# Swaps in a minibinder against an archaeal DUF4258 protein

The target was a DUF4258 domain-containing protein from an uncultured archaeon.

Target sequence: MKIIFTNHAKVKFKILERHGFKITEDHIKETVENPASKTHGRKDRLIMQRPFDDTHMLRVICEVESNDNVKVIMFYPARRDRYEN

Starting binder: SIKELAEEFADKLSGDEYEVLIQVWDSDGNLLPFGNVEYEDVTKEEFASYVLDTVSEAESNGYTVIGVEKANVDEEYGFVDVFITVIPKSEQ

Structure prediction before any mutation:
């Protein structure tokens, strides 16, 4: 399994860092490879999430390509009390 | 105005429908627990209303909105991120 980022997903690392969230490619890869939750979104997309810290989840939206590559389209931090349970 | 800014953001979108994430941040960089989740199938015509609804929610929760930005746009995959920055009204 290869994990590929869209250009717009790559830009999001810097945007979130400006808001105090230092999310790395390794955090994204861990979420994709070992999600605590995996659900289906629209357009054959997968929504994978994993706790990021005591109060936040990391949510990753991706598509699985025909060659088993996982394309990360978007990701964001979310409050755990909104998405847990 | 925030309405005019949101409408300007919408006017620059070239697609028909988007998934829109709206998040509310305080000036210290904390992500606030109210505000928004992903909105699916959002048209350009609906975009400003979702932004304004989130602004109203922040104000109802004791905050003043000091900024709205279109944080990220992905026309290929149809995603728009909006960040709203607030301060507590007690700081006025």
């Amino acid at each position: 399994m290869k994990i590929i980022f869209t250009n717009h997903a790559k830009v999001k690392f810097k945007i979130l860092e400006r808001h105090g969230f230092k999310i790395t490619e390794d955090h994204i890869k861990e979420t994709v490879e070992n999600p605590a939750s995996k659900t289906h979104g629209r357009k054959d997309r997968l929504i994978m999430q994993r706790p990021f810290d005591d109060t936040h989840m990391l949510r990753v939206i991706c598509e699985v390509e025909s060659n088993d590559n996982v394309k990360v389209i978007m990701f964001y931090p979310a409050r755990r009390d909104r998405y847990e349970n | 105005s925030i309405k005019e800014l949101a409408e300007e953001f919408a006017d620059k979108l070239s697609g028909d429908e988007y998934e829109v994430l709206i998040q509310v941040w305080d000036s210290d960089g904390n992500l606030l627990p109210f505000g928004n989740v992903e909105y699916e199938d959002v048209t350009k015509e609906e975009f400003a209303s979702y932004v304004l609804d989130t602004v109203s929610e922040a104000e109802s929760n004791g905050y003043t909105v000091i900024g709205v930005e279109k944080a990220n746009v992905d026309e290929e995959y149809g995603f728009v991120d909006v960040f709203i920055t607030v301060i507590p009204k007690s700081e006025q």

All structures and outcomes here came from computational predictions of the binding interface, not from measurements.

## Trial 1: L31G/F34E/A71M

L31G/F34E/A71M ranked far lower than the starting design, which served as the template. No reliable complex was predicted. The binder's loop residue L31 had rested against target F21 and A78, while F34 and A71 only grazed the target. Glycine removes that packing and loosens the backbone, a plausible but unisolated cause.

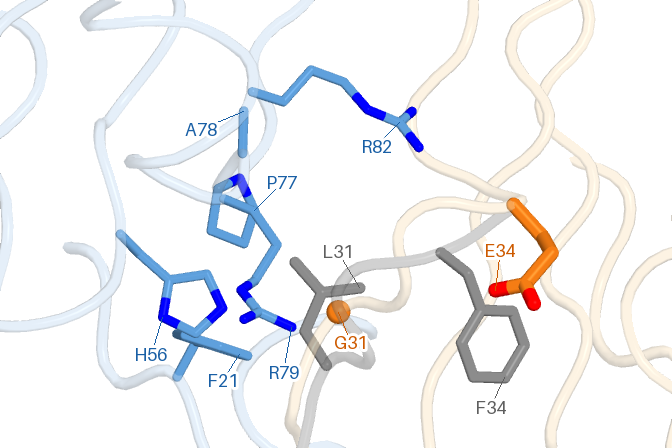
L31G and F34E near target F21, A78, R79 and R82, with old side chains gray, new ones orange and target residues blue. These views use one predicted model apiece and draw its polar contacts as dashes; only those that persist from model to model count as bonds in the text.

## Trial 2: L32Y/Y77V/F79L

These swaps were predicted to be strongly deleterious, and the binder's placement became uncertain. L32 was peripheral, but binder Y77 had covered target T6 and I73 and hydrogen-bonded to K71. F79, on the binder's fourth strand, had lain against target R45, I61, I73 and M74. Shrinking both rings may have left this partly hydrophobic surface underfilled.

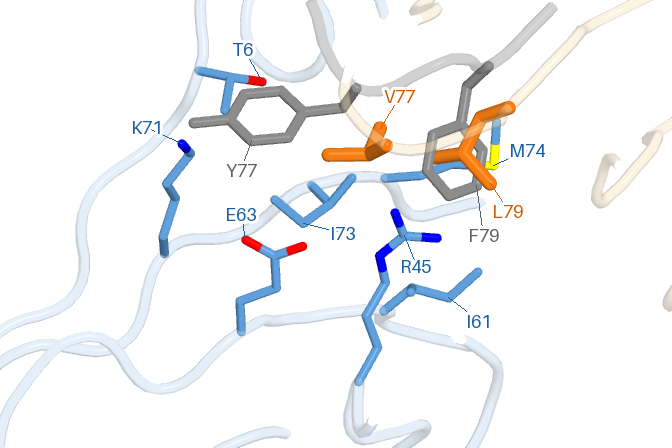
Y77V and F79L beside target T6, I61, K71, I73 and M74.

## Trial 3: L31H/D41Q/D74L

L31H/D41Q/D74L was predicted to be neutral, so the template stayed. Binder H31 traded leucine's packing for contact with target H56 and R79, hydrogen-bonding to H56 and keeping the backbone bond to R79. Q41 still touched target R42 but, being uncharged, lost the salt bridge. L74 leaned on target H8 as aspartate had. Gains and losses may have cancelled.

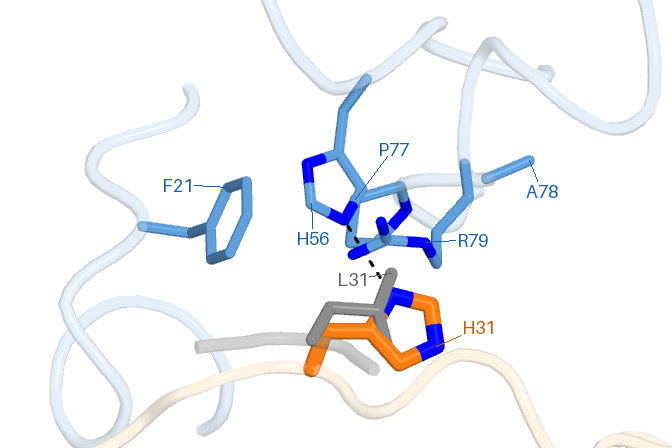
L31H among target F21, H56, A78 and R79.

## Trial 4: E19N/L32I/N72G/D74E

This variant ranked lower than the template. N72, on the binder's third strand, had hydrogen-bonded to the backbone of target H8 and packed against H8 and I15. Glycine left only a glancing contact, perhaps costing more than the new hydrogen bond from binder N19 to target R42 repaid. E74 stayed against target H8, and I32 made no lasting contact.

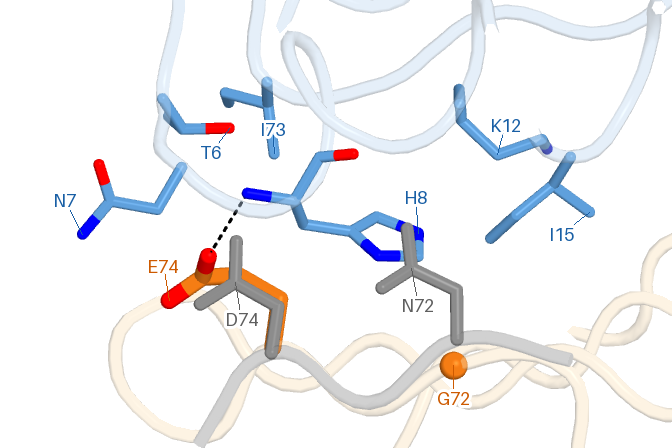
D74E and N72G near target H8, K12 and I15.

## Trial 5: L32F/E40S/E69F/Y77F

The prediction for this set was deleterious. Binder F77 kept its ring against target T6 and I73 and its backbone bond to R45, but had no hydroxyl to bond with K71. S40 gave up glutamate's contact with target R42, while F32 and F69 added essentially nothing. Either loss could have contributed.

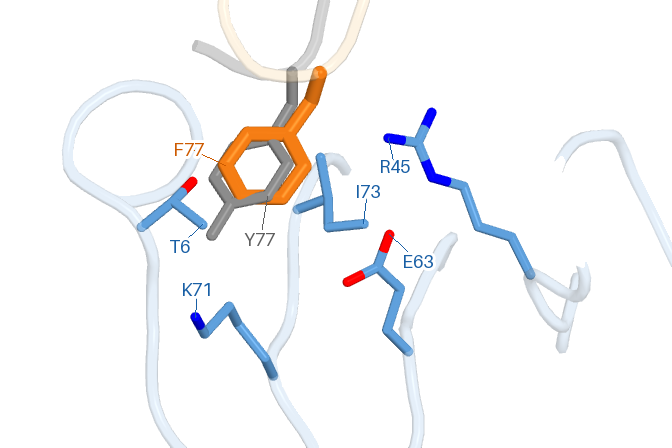
Y77F beside target T6, R45, K71 and I73.

## Trial 6: L31R/E38K/A71N

L31R/E38K/A71N fell far lower in the ranking and yielded no trustworthy pose. Binder E38 had hydrogen-bonded to target Y76, and L31 had sat next to target R79. Putting positive charges at both loop positions may have been a poor match for this arginine-rich part of the target.

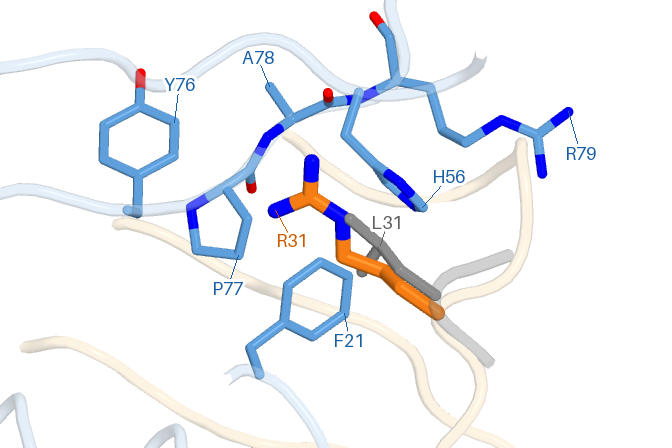
L31R laid onto the earlier design's pose, near target F21, A78 and R79.

## Trial 7: P33Q/F79I/D81N

A strongly deleterious effect was predicted for these swaps, with no dependable docking. Binder D81 had formed a salt bridge with target K12, which asparagine cannot do. P33Q removed a rigid loop residue lying against target R79, and F79I reshaped a hydrophobic contact. Their separate effects could not be told apart.

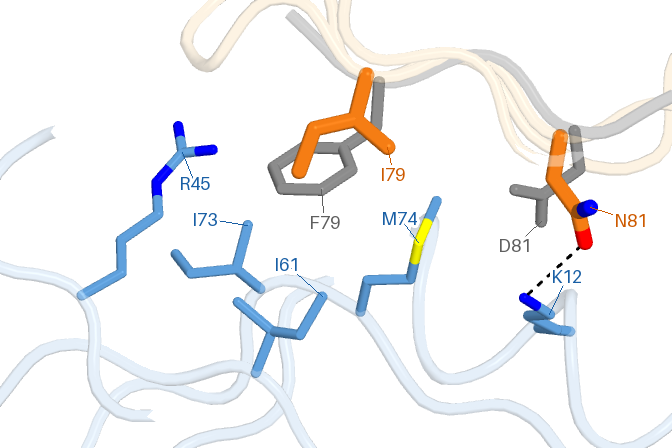
F79I and D81N near target K12, I61, I73 and M74.

## Trial 8: P33H/E38W/E40P

This combination ranked much lower, and the model could not place the binder convincingly. It removed acids that had touched target Y76 and R42, along with the proline against target R79. Tryptophan is much bulkier than glutamate, and proline at 40 might have disturbed the binder's second strand.

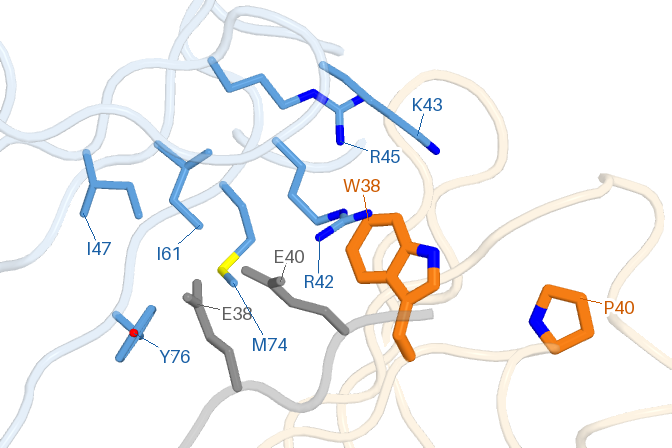
E38W and E40P laid onto the earlier design's pose, near target R42, R45 and Y76.

## Trial 9: Q23I/P33L/D74I/F83Y

Q23I/P33L/D74I/F83Y was predicted to be highly deleterious. The pose was unresolved, so only the old contacts offered clues. Q23, on the binder's first strand, had hydrogen-bonded to the backbone of target P77, a role isoleucine's side chain cannot fill. F83Y added a hydroxyl to a ring packed against target I15 and H19, while the other swaps altered contacts with target R79 and H8.

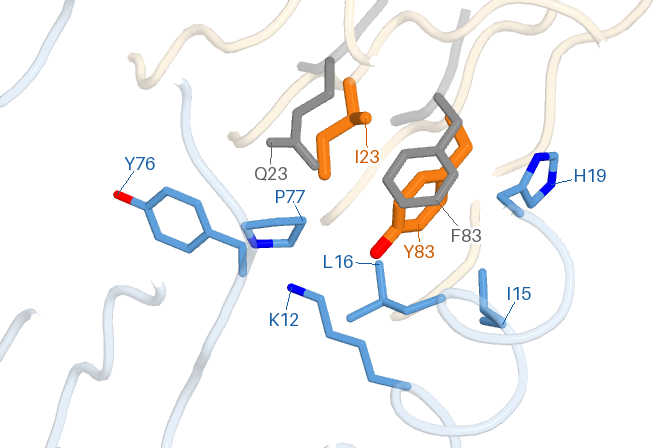
F83Y and Q23I near target I15, H19, Y76 and P77.

## Trial 10: W25L/V73G/D81E

The variant ranked far lower, and its pose shifted. Binder W25 had spanned target L16, H19 and F21, but the smaller leucine no longer reached L16. E81 preserved the salt bridge to target K12. Binder N72 and Y77 lost their hydrogen bonds to target H8 and K71. The smaller side chain at 25, or a strand loosened by G73, could have let the binder slip.

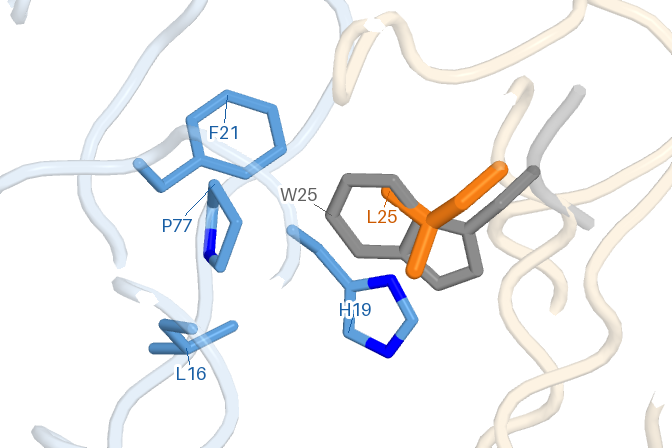
W25L against target L16, H19, F21 and P77.

## Trial 11: L21E/E38R/D74A

These swaps were predicted to be deleterious. Binder L21 had packed against target M74 and Y76, whereas glutamate kept only Y76 and put a charge by a hydrophobic patch. R38 still hydrogen-bonded to target Y76, and A74 still touched H8. The charge reversal at 38 may also have hurt, though its contacts did not show how.

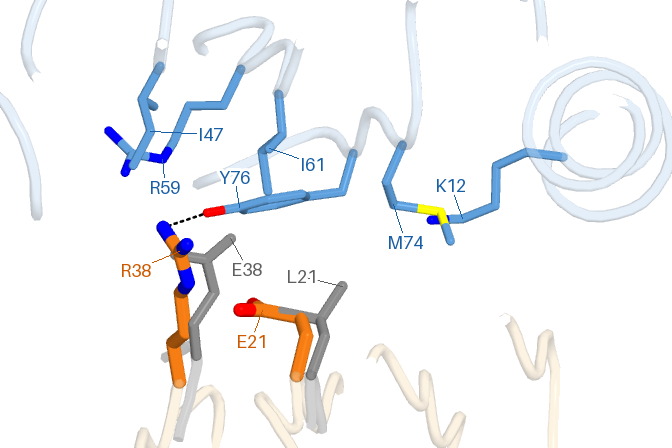
E38R and L21E near target R59, M74 and Y76.

## Trial 12: L21M/L31Y/E40N/N72E

This set ranked well below the template, by a large margin and without a credible pose. It changed the leucines packed against target M74 and F21, neutralized the acid by target R42 and replaced the amide bonded to the backbone of target H8. No single cause stood out.

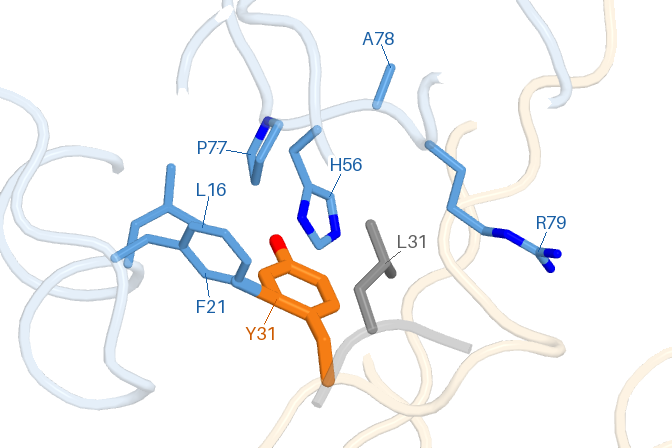
L31Y near target F21, H56, A78 and R79.

## Trial 13: Q23L/E69Q/Y77R

Q23L/E69Q/Y77R came out as strongly deleterious in the prediction, with no settled binding mode. Binder E69 had no regular target contact, making the other swaps likelier causes. Leucine could not hydrogen-bond to the backbone of target P77, and arginine replaced a ring with a positive charge near target R45 and K71.

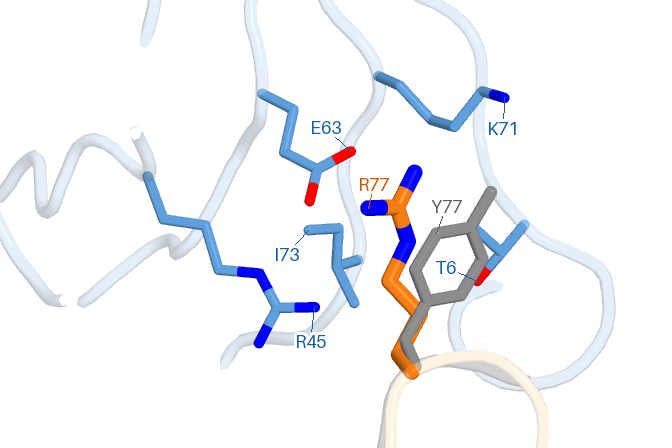
Y77R laid onto the earlier design's pose, near target T6, R45, K71 and I73.

## Trial 14: N36Y/E38W/E69Y

Adding these aromatic residues ranked the binder far lower and left its position in doubt. Binder N36 had only brushed target R82, and E69 had no stable partner. As in trial 8, suspicion fell on replacing the acid beside target Y76 with tryptophan, though that swap was never tested alone.

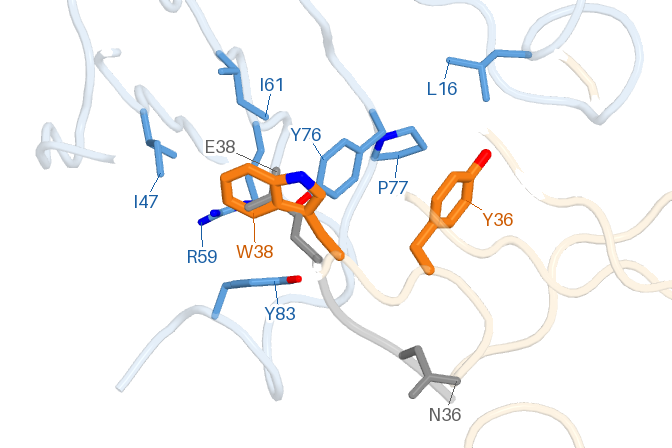
E38W and N36Y near target R59, Y76, P77 and Y83.

## Trial 15: Q23M/E38D/Y77R

The predicted effect was severely deleterious, and no reliable pose emerged. As in trial 13, the binder lost both the amide that bonded to target P77 and the tyrosine that bonded to target K71. E38D kept the charge but shortened its reach toward target Y76, with an effect that could not be separated.

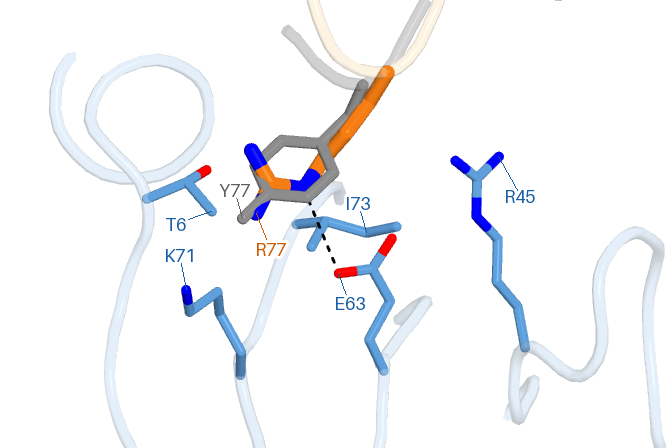
Y77R beside target T6, R45, E63, K71 and I73.

## Trial 16: P33D/A71Y/V73P

P33D/A71Y/V73P was predicted to be beneficial and became the template. Binder D33 stayed against target R79 and formed a salt bridge with R82, despite lying near the target's own D81. Y71 packed on target I15 and hydrogen-bonded to R18, where alanine had hardly reached. P73 settled against target N7 and H8, and binder E69 gained a salt bridge to target R18.

Together these gains apparently outweighed N72's loss of its bond to the target H8 backbone and its packing on I15. Glutamine, histidine and leucine at 33 had all appeared in much poorer variants, so the negative charge may have mattered.

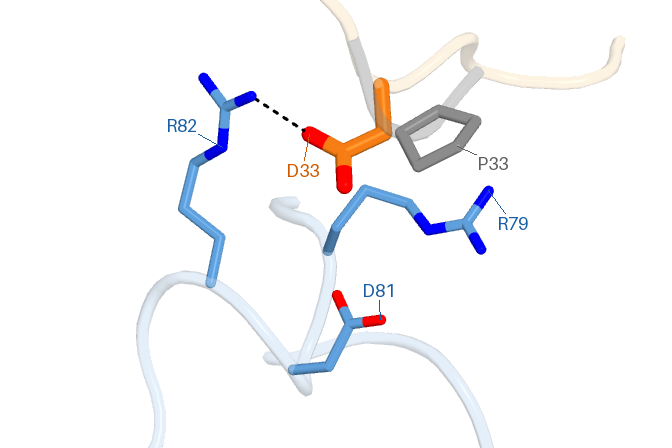
P33D beside target R79, D81 and R82.

## Trial 17: E40I/D41P/F79I/V80L

This variant ranked far higher than the new template and replaced it. Binder I79 packed against target H8, I73 and M74, where phenylalanine in that template had touched I61 and M74. P41 rested on target R42 without aspartate's salt bridge, and neither I40 nor L80 made steady contact. Elsewhere, binder L21 regained target M74, and E38 formed a salt bridge with target R82.

The swaps may have reseated the binder's sheet, but the contacts did not fully explain so large a gain. F79I had also been in the much poorer trial 7, so its value may depend on the accompanying residues.

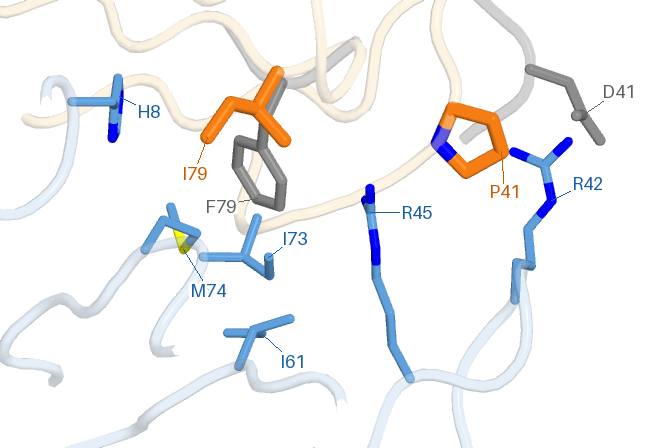
F79I and D41P near target H8, R42, I73 and M74.

## Trial 18: L31I/E38A/E69I

Against the updated template, these swaps were predicted to be strongly deleterious. Binder E38 had formed a salt bridge with target R82 and a hydrogen bond with Y83, and E69 had done likewise with target R18 and H19. Alanine and isoleucine lost these bonds. I31 still found packing on target F21 and P77, so the missing acids were the likelier cause.

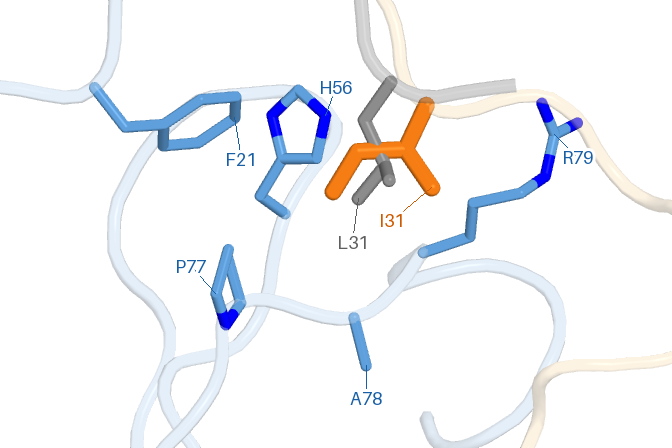
L31I among target F21, P77, A78 and R79.

## Trial 19: Q23A/G29K/N36S

Q23A/G29K/N36S ranked much lower and was not kept. Binder A23 lost the hydrogen bond to the backbone of target P77, and S36 lost a backbone bond to target R82. Binder W25 and E38 also gave up some packing. New contacts from K29 to target H19 and the R18 backbone apparently did not compensate.

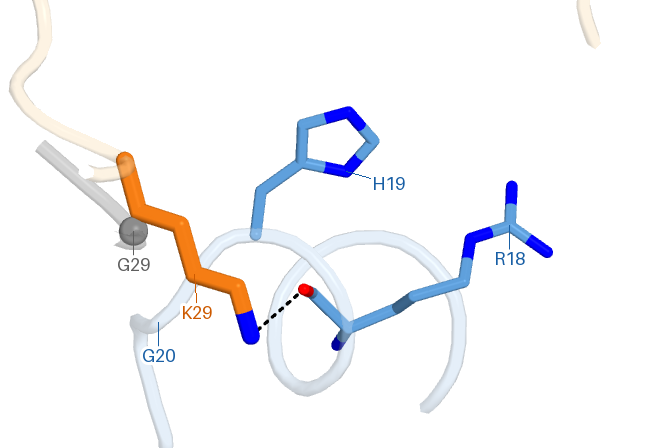
G29K near target R18, H19 and G20.

## What the predictions favored

The best design came from trial 17 and carried P33D/E40I/D41P/A71Y/V73P/F79I/V80L. It ranked far higher than the start, with a confidently predicted interface.

Final binder: SIKELAEEFADKLSGDEYEVLIQVWDSDGNLLDFGNVEYIPVTKEEFASYVLDTVSEAESNGYTVIGVEKYNPDEEYGILDVFITVIPKSEQ

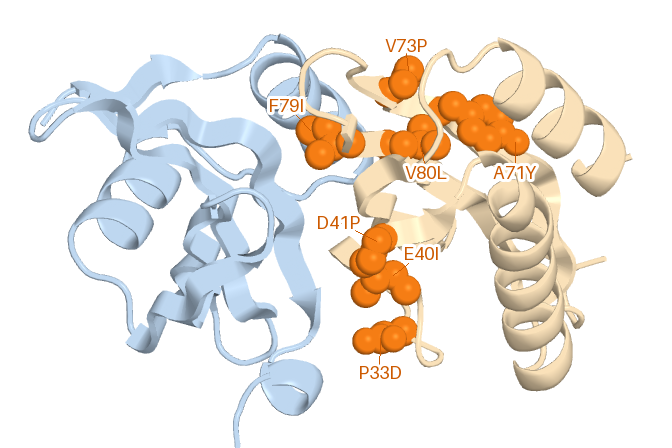
The whole final complex, with the target pale blue, the binder pale orange and side chains that differ from the start as orange spheres.

The predictions favored acids facing the target's basic residues: binder D33 and E38 at target R82, E69 at R18, D81 at K12, and E17 and E19 at R42. Not every acid was needed, since those at binder 40 and 41 were replaced in the best design.

Hydrophobic and aromatic side chains carried the packing. Binder L21, Y39 and I79 gathered around target M74, W25 covered target L16, H19 and F21, and F83 lay against target I15. Binder Y77 supplied a ring for target I73 and a hydroxyl for K71, while the amide of Q23 met the backbone of target P77.

Every variant that replaced binder Q23, E38 or Y77 ranked lower, as did those that shrank W25, neutralized D81, or put glycine at 31 or 72. Positive charges at binder 31, 38 or 77 also accompanied losses. Because swaps always came in groups, these are patterns to avoid on predicted evidence, with no single swap shown to be responsible.